Antibody Fv variants against Shewanella TusB

The target is the sulfurtransferase complex subunit TusB from Shewanella: MILHLIKDTPANSSALNTCLRYARKQTDSILLSGNAVNCLLQAEVLAHLADYKIYVSQEDVAARGLTRFLKQIEQVNYSEFVALSLKYDKVISW

The starting Fv, numbered sequentially along each chain, is: VH: EVHLLESGGNLVQPGGSLRLSCAASGFDLNLFYISWVRQAPGKGLEWVSGVLFVFKNIDYADAVKGRFTITRDNSKNTLYLQMNSLRAEDTAIYYCAKDNTLVPDWNHFSWGQGTLVTVSS VL: DIQMTQSPSSLSASVGDRVTITCQASQDIENFLAWYQQKPGKAPELRIYDASNLETGVPSRFSGSGSGTDFTFTISSLQPEDIATYYCQQEKHNPYTFGPGTKVDIK

This is the structural model for those sequences.
Amino acid sequence: MILHLIKDTPANSSALNTCLRYARKQTDSILLSGNAVNCLLQAEVLAHLADYKIYVSQEDVAARGLTRFLKQIEQVNYSEFVALSLKYDKVISW
Amino acid sequence: EVHLLESGGNLVQPGGSLRLSCAASGFDLNLFYISWVRQAPGKGLEWVSGVLFVFKNIDYADAVKGRFTITRDNSKNTLYLQMNSLRAEDTAIYYCAKDNTLVPDWNHFSWGQGTLVTVSS
Amino acid sequence: DIQMTQSPSSLSASVGDRVTITCQASQDIENFLAWYQQKPGKAPELRIYDASNLETGVPSRFSGSGSGTDFTFTISSLQPEDIATYYCQQEKHNPYTFGPGTKVDIK
């Protein structure tokens, strides 16, 4: 079980696309932070994220004014991120 | 055009089972939060359950946990509410509703017309 | 669960009157509150989201305010087509509970 961390949008790096080649839908989760939280506002990107468990950084969502748009997605602060990461075998940053 | 069409409402005895359908057209139901909301005759609105399938988010009200289950059929773009161990207090019109919170689609916040479930001896 | 209350349970007013409905949450819900209008025999329709924002196509005579636990819905000049029951719904924590409704009639 792997927790995958993504900070960059597809426009700025290949991190998300590369992550999705290796992430397992049944066991892995993806945490979006930084500018990557904006990806969830694009229908094309949402389709690629289908069936993955998604988390977003609460701080990064709030800083970008996205709280209401992403209210249905589990938002984690730093202490919740630490607790979340302990549930996984590995944490991989992309 | 966005449409939601509920079906499957019927008369059923207490302890019985029923499956409701919510057929979506004009959008991919997996990408939007879809709720079941019920309204007993002459009463107010009660949220029953909701789902955002794209992120495996399924929630149930306490009154229906363990008795109701949401599933889907992607080939038909259809959401199902399986209702087991039905009780008289489950008698209501059941609506399915699309929320636009994830994708800014402001002209598509939509409710179906509802389907009537009657639980009576 | 978050309990929602509304006041009044019903009201009658004249065309052109200012109508005010209040909604109270049992705990802090920030601004995660919606207001719905339900006309007799029809499905509910969203009028206000995030406590104060008008849904697209909603007349400007409708407004909402408040945050935390106390919220207000206002119709600045009541029209005949505004006859309906109005519900608040909190969207902070599931179950996303509704208020009991306020029935608005014309005198």
């Amino acid at each position: 079980m792997i927790l995958h961390l993504i900070k960059d949008t597809p426009a700025n790096s290949s991190a998300l696309n590369t992550c999705l080649r290796y992430a397992r839908k049944q066991t892995d989760s993806i945490l979006l932070s930084g500018n990557a939280v904006n990806c969830l506002l694009q229908a094309e990107v949402l389709a690629h994220l289908a069936d993955y468990k998604i988390y977003v950084s609460q701080e990064d969502v709030a800083a970008r004014g996205l709280t209401r748009f992403l209210k249905q997605i589990e938002q984690v602060n730093y202490s919740e991120f630490v607790a979340l990461s302990l549930k996984y075998d590995k944490v991989i940053s992309w | 055009e966005v449409h939601l069409l509920e079906s499957g409402g019927n008369l059923v005895q207490p302890g019985g089972s029923l499956r409701l359908s919510c057929a979506a057209s004009g959008f991919d139901l997996n990408l939007f939060y879809i709720s079941w909301v019920r309204q007993a005759p002459g009463k107010g609105l009660e949220w029953v359950s909701g789902v955002l399938f794209v992120f495996k988010n399924i929630d149930y009200a306490d009154a229906v946990k363990g008795r109701f289950t949401i599933t889907r059929d992607n080939s038909k773009n259809t959401l199902y509410l399986q209702m087991n161990s039905l009780r008289a207090e489950d008698t209501a019109i059941y609506y399915c509703a699309k929320d636009n919170t994830l994708v800014p689609d402001w002209n598509h916040f939509s409710w179906g017309q509802g389907t009537l479930v009657t639980v009576s001896s | 669960d978050i309990q929602m209350t509304q006041s009044p349970s019903s009201l009658s007013a004249s065309v052109g009157d200012r109508v005010t409905i209040t909604c109270q949450a049992s705990q802090d819900i920030e601004n995660f509150l919606a207001w719905y209008q339900q006309k007799p025999g029809k499905a509910p329709e969203l009028r206000i989201y995030d406590a104060s924002n008008l849904e697209t196509g909603v007349p400007s005579r409708f407004s909402g305010s408040g945050s935390g636990t106390d919220f207000t819905f206002t119709i600045s000049s009541l029209q005949p087509e505004d006859i309906a029951t109005y519900y608040c719904q909190q969207e902070k924590h599931n179950p996303y509970t509704f208020g009991p409704g306020t029935k608005v009639d014309i005198k």

Every structure and binding outcome here comes from computation, not from experiment.

The first variant carries T101Y in VH CDR-H3, where the threonine only grazes target R68 and F69. The replacement renders the binder neither more nor less potent in the prediction, so the starting design remains the current lead. The variant has no reliable pose to show what the tyrosine does.

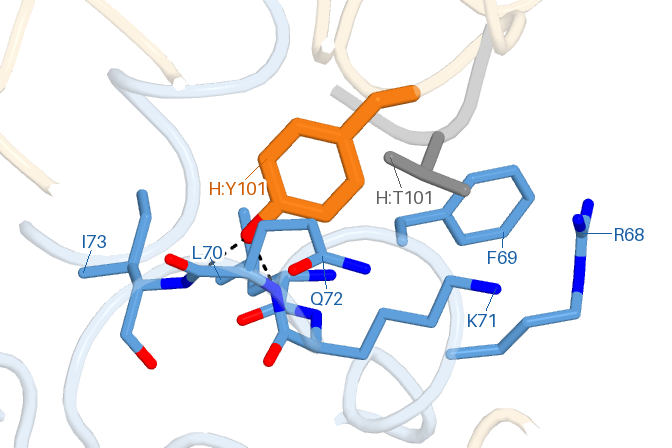
VH T101Y beside target residues R68 through I73, with the old side chain gray, the new one orange and the target blue. The close-ups each come from a single predicted structure, whose polar contacts are dashed; the text counts only contacts that most of the models share.

Next come VH Y33F in CDR-H1, VH F53N in CDR-H2 and VL Y96F in CDR-L3. VH Y33 rests against target Q72, VH F53 brushes target D51, and VL Y96 hydrogen bonds to target Q72. The computed call is unfavorable, and the lead is unchanged. The complex cannot be modelled with confidence. Losing the VL Y96 hydroxyl is a plausible cost, but the three effects cannot be separated.

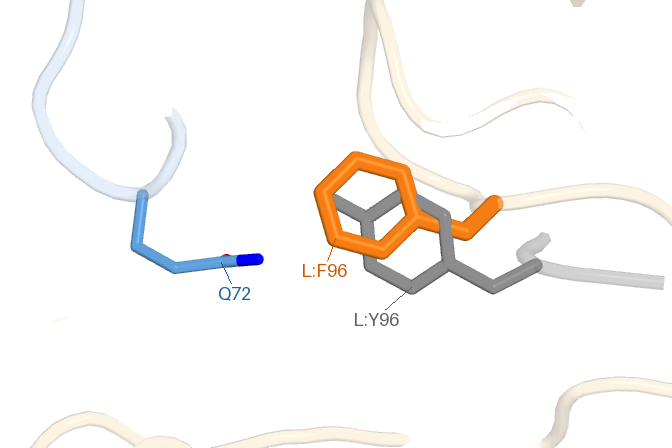
VL Y96F with target Q72.

VH N57K changes a CDR-H2 asparagine that hydrogen bonds to the backbone of target Q72. Predicted affinity rises, and this variant becomes the current lead. The lysine both hydrogen bonds to Q72 and lies against it, so its longer reach probably helps. Elsewhere, VH L31 picks up target A43, VH D99 forms a salt bridge with target K71, and VH L102 makes a backbone hydrogen bond with target F69.

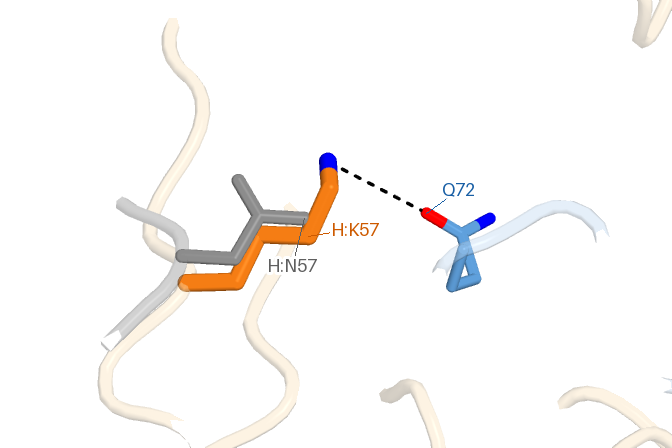
VH N57K with target Q72.

VH L31Y is paired with VL E30L in CDR-L1. The leucine sits on target A43 and L46, both helical, while the glutamate has no lasting contact. The pair leaves predicted potency about where it was and is not kept. The tyrosine touches A43 but not L46, and the new leucine just reaches target Q58. CDR-H2 gains some packing while VH V54 loses its backbone hydrogen bond to target D51, so gains and losses may cancel.

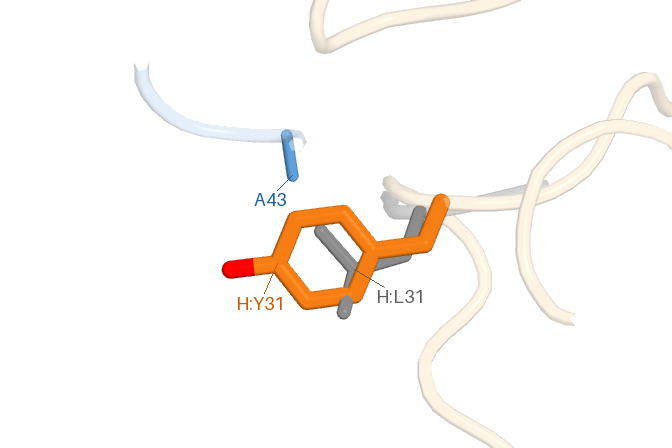
VH L31Y with target A43, the old binder laid onto the new pose.

VH F55V and VH K57L both fall in CDR-H2. The phenylalanine nestles among target L40, L46, L49, I54 and I73, and the lysine holds target Q72. The prediction is strongly unfavorable, and the lead stands. No dependable pose emerges. Valine is probably too small for that hydrophobic cluster, and leucine cannot supply the lysine's hydrogen bond; either could contribute.

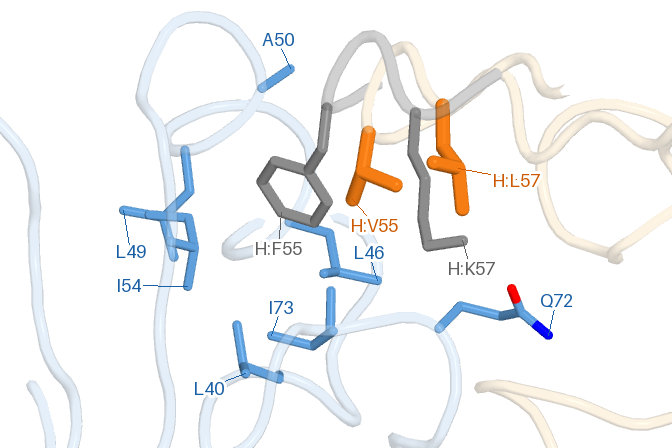
VH F55V and K57L with target L40, L46, L49, I54, Q72 and I73.

The next variant combines VH Y33K, VH D99E in CDR-H3 and the framework replacement VL Y49R. VH Y33 contacts target Q72, VH D99 forms salt bridges with target R68 and K71, and VL Y49 skims R68. Predicted affinity falls sharply, and the set is discarded. The binding geometry is uncertain, but two added positive charges near a basic patch could well be repelled, and the longer glutamate may misplace its carboxylate.

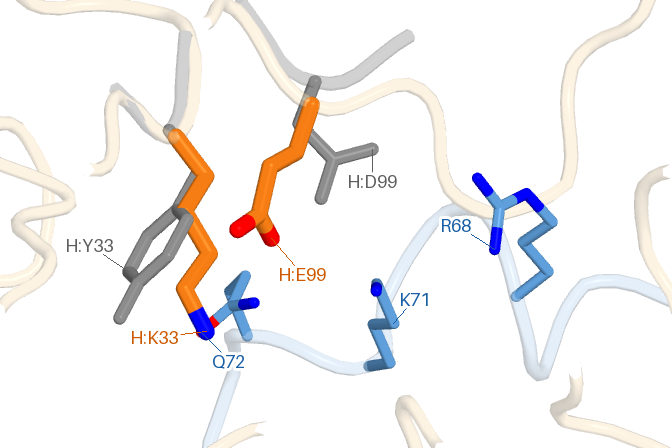
VH D99E and Y33K with target R68, K71 and Q72, the variant laid onto the earlier design's pose.

VH D99N and VH N100M replace that same aspartate and its neighbor, which hydrogen bonds to target R68. Together they render the binder far less potent in the model and are dropped. There is no trustworthy pose to inspect. One replacement removes the charge facing target R68 and K71 and the other removes a polar amide, which suggests that this patch needs polar, preferably acidic, partners.

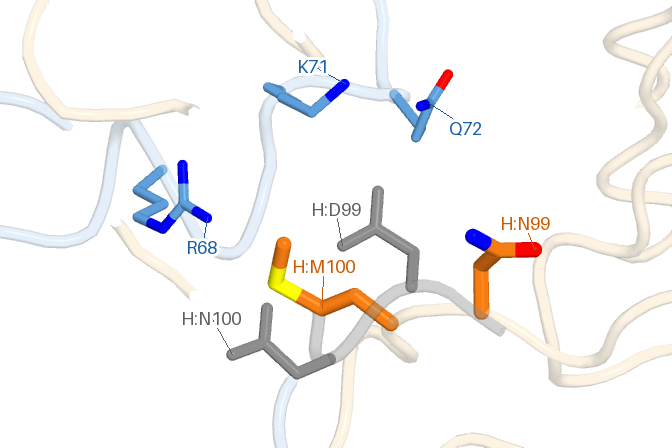
VH D99N and N100M with target R68, K71 and Q72.

VH F55W comes with VH L102F. VH F55 occupies the hydrophobic cluster, while VH L102, in CDR-H3, lies against target L46 and I73 and bonds through its backbone to target F69. The computed call is neutral, so the lead stays. Tryptophan keeps all the phenylalanine's partners and adds target A50. VH F102 touches target L41 and L46 but gives up I73 and the backbone bond, and VH V54 loses its bond to target D51. The extra bulk seems to be accommodated without net benefit.

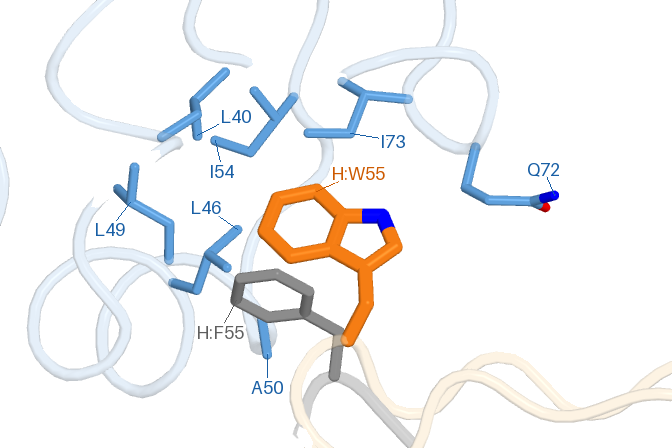
VH F55W with target L40, L46, L49, A50, I54 and I73, the old binder laid onto the new pose.

VH L52K alters a CDR-H2 leucine that only lightly touches target Q72 and I73. Predicted affinity falls steeply, and the lead is retained. No convincing pose results, and such slight contacts do not explain the size of the loss. Lysine may bring a charge into a sheltered spot or disturb the loop carrying VH F55.

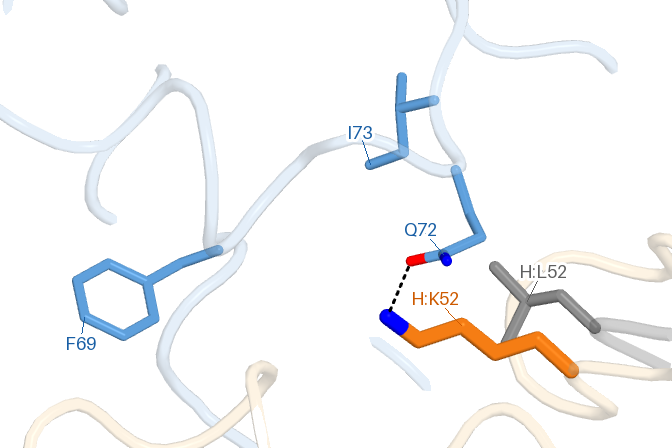
VH L52K with target F69, Q72 and I73.

VH K57T is combined with VH P104W. The lysine engages target Q72, and the CDR-H3 proline sits against target L41 and F69. The pair renders the binder less potent by prediction and is set aside. With the pose unresolved, I can only suggest that threonine is too short to replace the lysine, or that tryptophan crowds the interface and removes the proline's constraint on the loop.

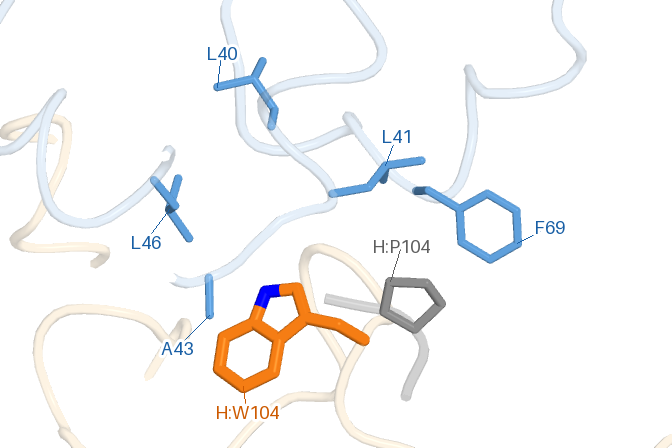
VH P104W with target L40, L41, A43, L46 and F69.

VH L31Y and VH Y33F now appear together with VL E91D in CDR-L3. The old VH residues touch target A43 and L46, and target Q72, respectively; the glutamate forms salt bridges with target R68 and K71. The computed call is strongly favorable, and all three pass into the current lead. VH Y31 rests on L46, and VH F33 still meets Q72. VL D91 keeps both salt bridges and adds a hydrogen bond to K71 involving the backbone. VL F32 and Y96 also gain contacts with K71, and VL N94 hydrogen bonds to Q72, although VH K57 loses its own bond there and VH V54 leaves L46. The shorter acid may let VL settle closer, but no variant isolates its contribution.

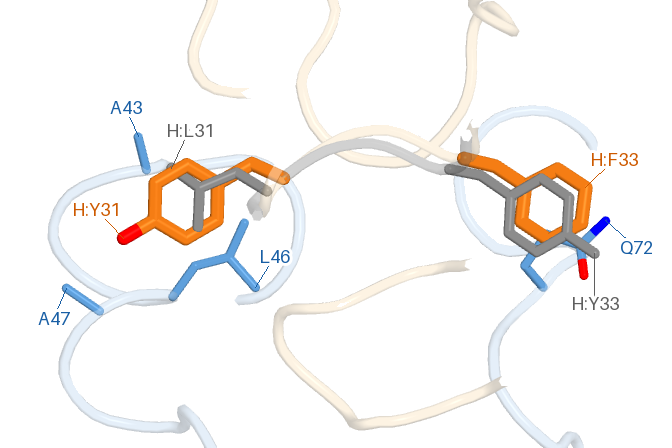
VH L31Y and Y33F with target A43, L46, A47 and Q72.

VH T101R replaces a threonine that, in this lead, lies against target K71. Predicted affinity falls, and the threonine stays. The arginine merely brushes target F69, and two hydrogen bonds disappear, from VH L102 to F69 and from VL Y96 to K71. Since tyrosine was roughly neutral here in the starting design, positive charge beside K71 seems a likelier cause than size alone.

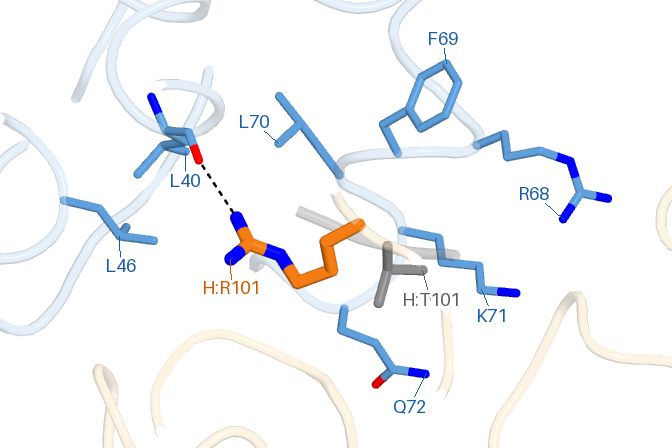
VH T101R with target L40, L46 and R68 through Q72.

VH F33Y restores the original tyrosine, alongside VH L102M. The phenylalanine contacts target Q72; the leucine contacts target L46 and I73 and bonds to the backbone of target F69. The pair renders the binder much less potent in the prediction and is not adopted. Both new side chains keep the same packing partners, but the F69 bond goes. So do the hydrogen bonds from VH V54 to target D51 and VL N94 to Q72, and the contact of VH F55 with target L40. VH K57 regains its bond to Q72, and VH Y31 and V54 add packing, evidently too little to compensate. Either replacement could be behind the shift.

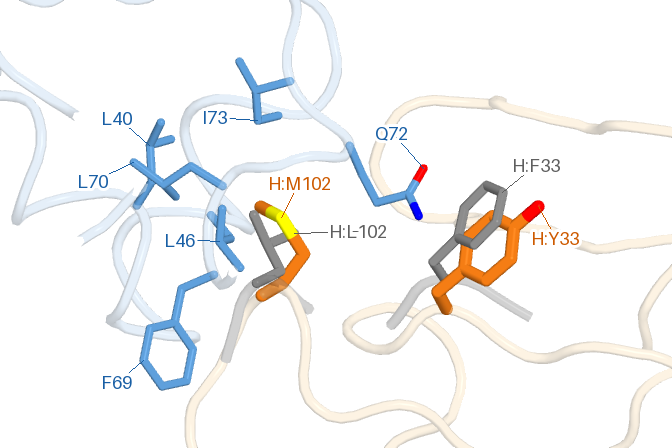
VH L102M and F33Y with target L40, L46, F69, Q72 and I73.

VH F33I, VH L102A and VL Y96F are made together. The two VH residues have the contacts just described, and VL Y96 hydrogen bonds to target K71 and Q72. The modelled verdict is strongly unfavorable, and the lead holds. No firm pose is found. The variant sheds an aromatic ring, most of a leucine side chain and a hydroxyl, so both packing and hydrogen bonding probably suffer.

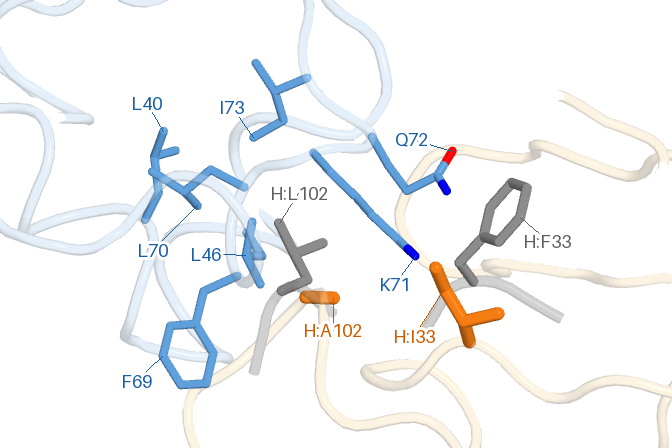
VH L102A and F33I with target L46, F69, K71, Q72 and I73.

VH K56N in CDR-H2 is paired with VH D105T in CDR-H3. The lysine makes only glancing contact with target D51, and the aspartate has no persistent partner on the target. Predicted affinity rises, and both replacements are carried forward. VH N56 hydrogen bonds to D51, while VH T105 still makes no steady contact. A short amide may suit this spot better than a flexible lysine, though an indirect effect of the threonine cannot be excluded.

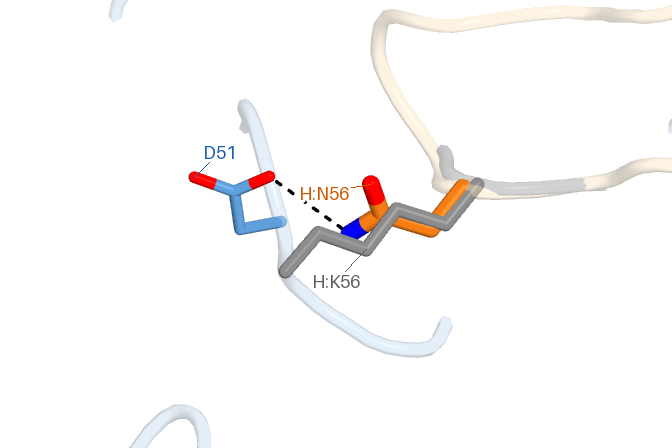
VH K56N with target D51.

That variant is the best overall, with a confidently modelled interface and much stronger predicted binding than the start. It carries VH L31Y, Y33F, K56N, N57K and D105T, plus VL E91D.

Its sequence is: VH: EVHLLESGGNLVQPGGSLRLSCAASGFDLNYFFISWVRQAPGKGLEWVSGVLFVFNKIDYADAVKGRFTITRDNSKNTLYLQMNSLRAEDTAIYYCAKDNTLVPTWNHFSWGQGTLVTVSS VL: DIQMTQSPSSLSASVGDRVTITCQASQDIENFLAWYQQKPGKAPELRIYDASNLETGVPSRFSGSGSGTDFTFTISSLQPEDIATYYCQQDKHNPYTFGPGTKVDIK

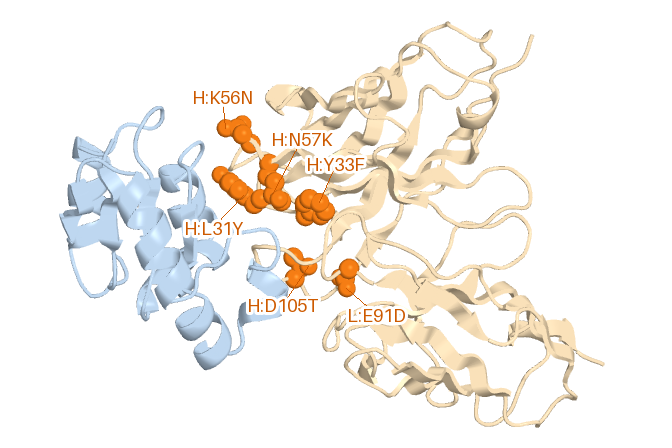
The final complex, with the target pale blue, the binder pale orange and side chains that differ from the start as orange spheres.

Taken together, the predictions favor nonpolar cover for the target's hydrophobic surface: a large aromatic at VH 55 among target L40, L46, L49, I54 and I73, leucine at VH 102 against L46 and I73, and proline at VH 104 against L41 and F69. Target R68 and K71 call for acids, supplied by VH D99, VL D50 and VL D91, with VL F32 packed alongside. Target Q72 is best served by contact with VH F33 and K57 and hydrogen bonds from VL N94 and Y96. Target D51 pairs with VH N56 and the backbone of VH V54.

The predictions argue against lysine at VH 52 and arginine at VH 101, each tested alone. With less certainty, because the replacements came in groups, they also discourage other positive charges near target R68 and K71, neutralizing VH D99, shrinking VH F55 or L102, and removing the hydroxyl of VL Y96.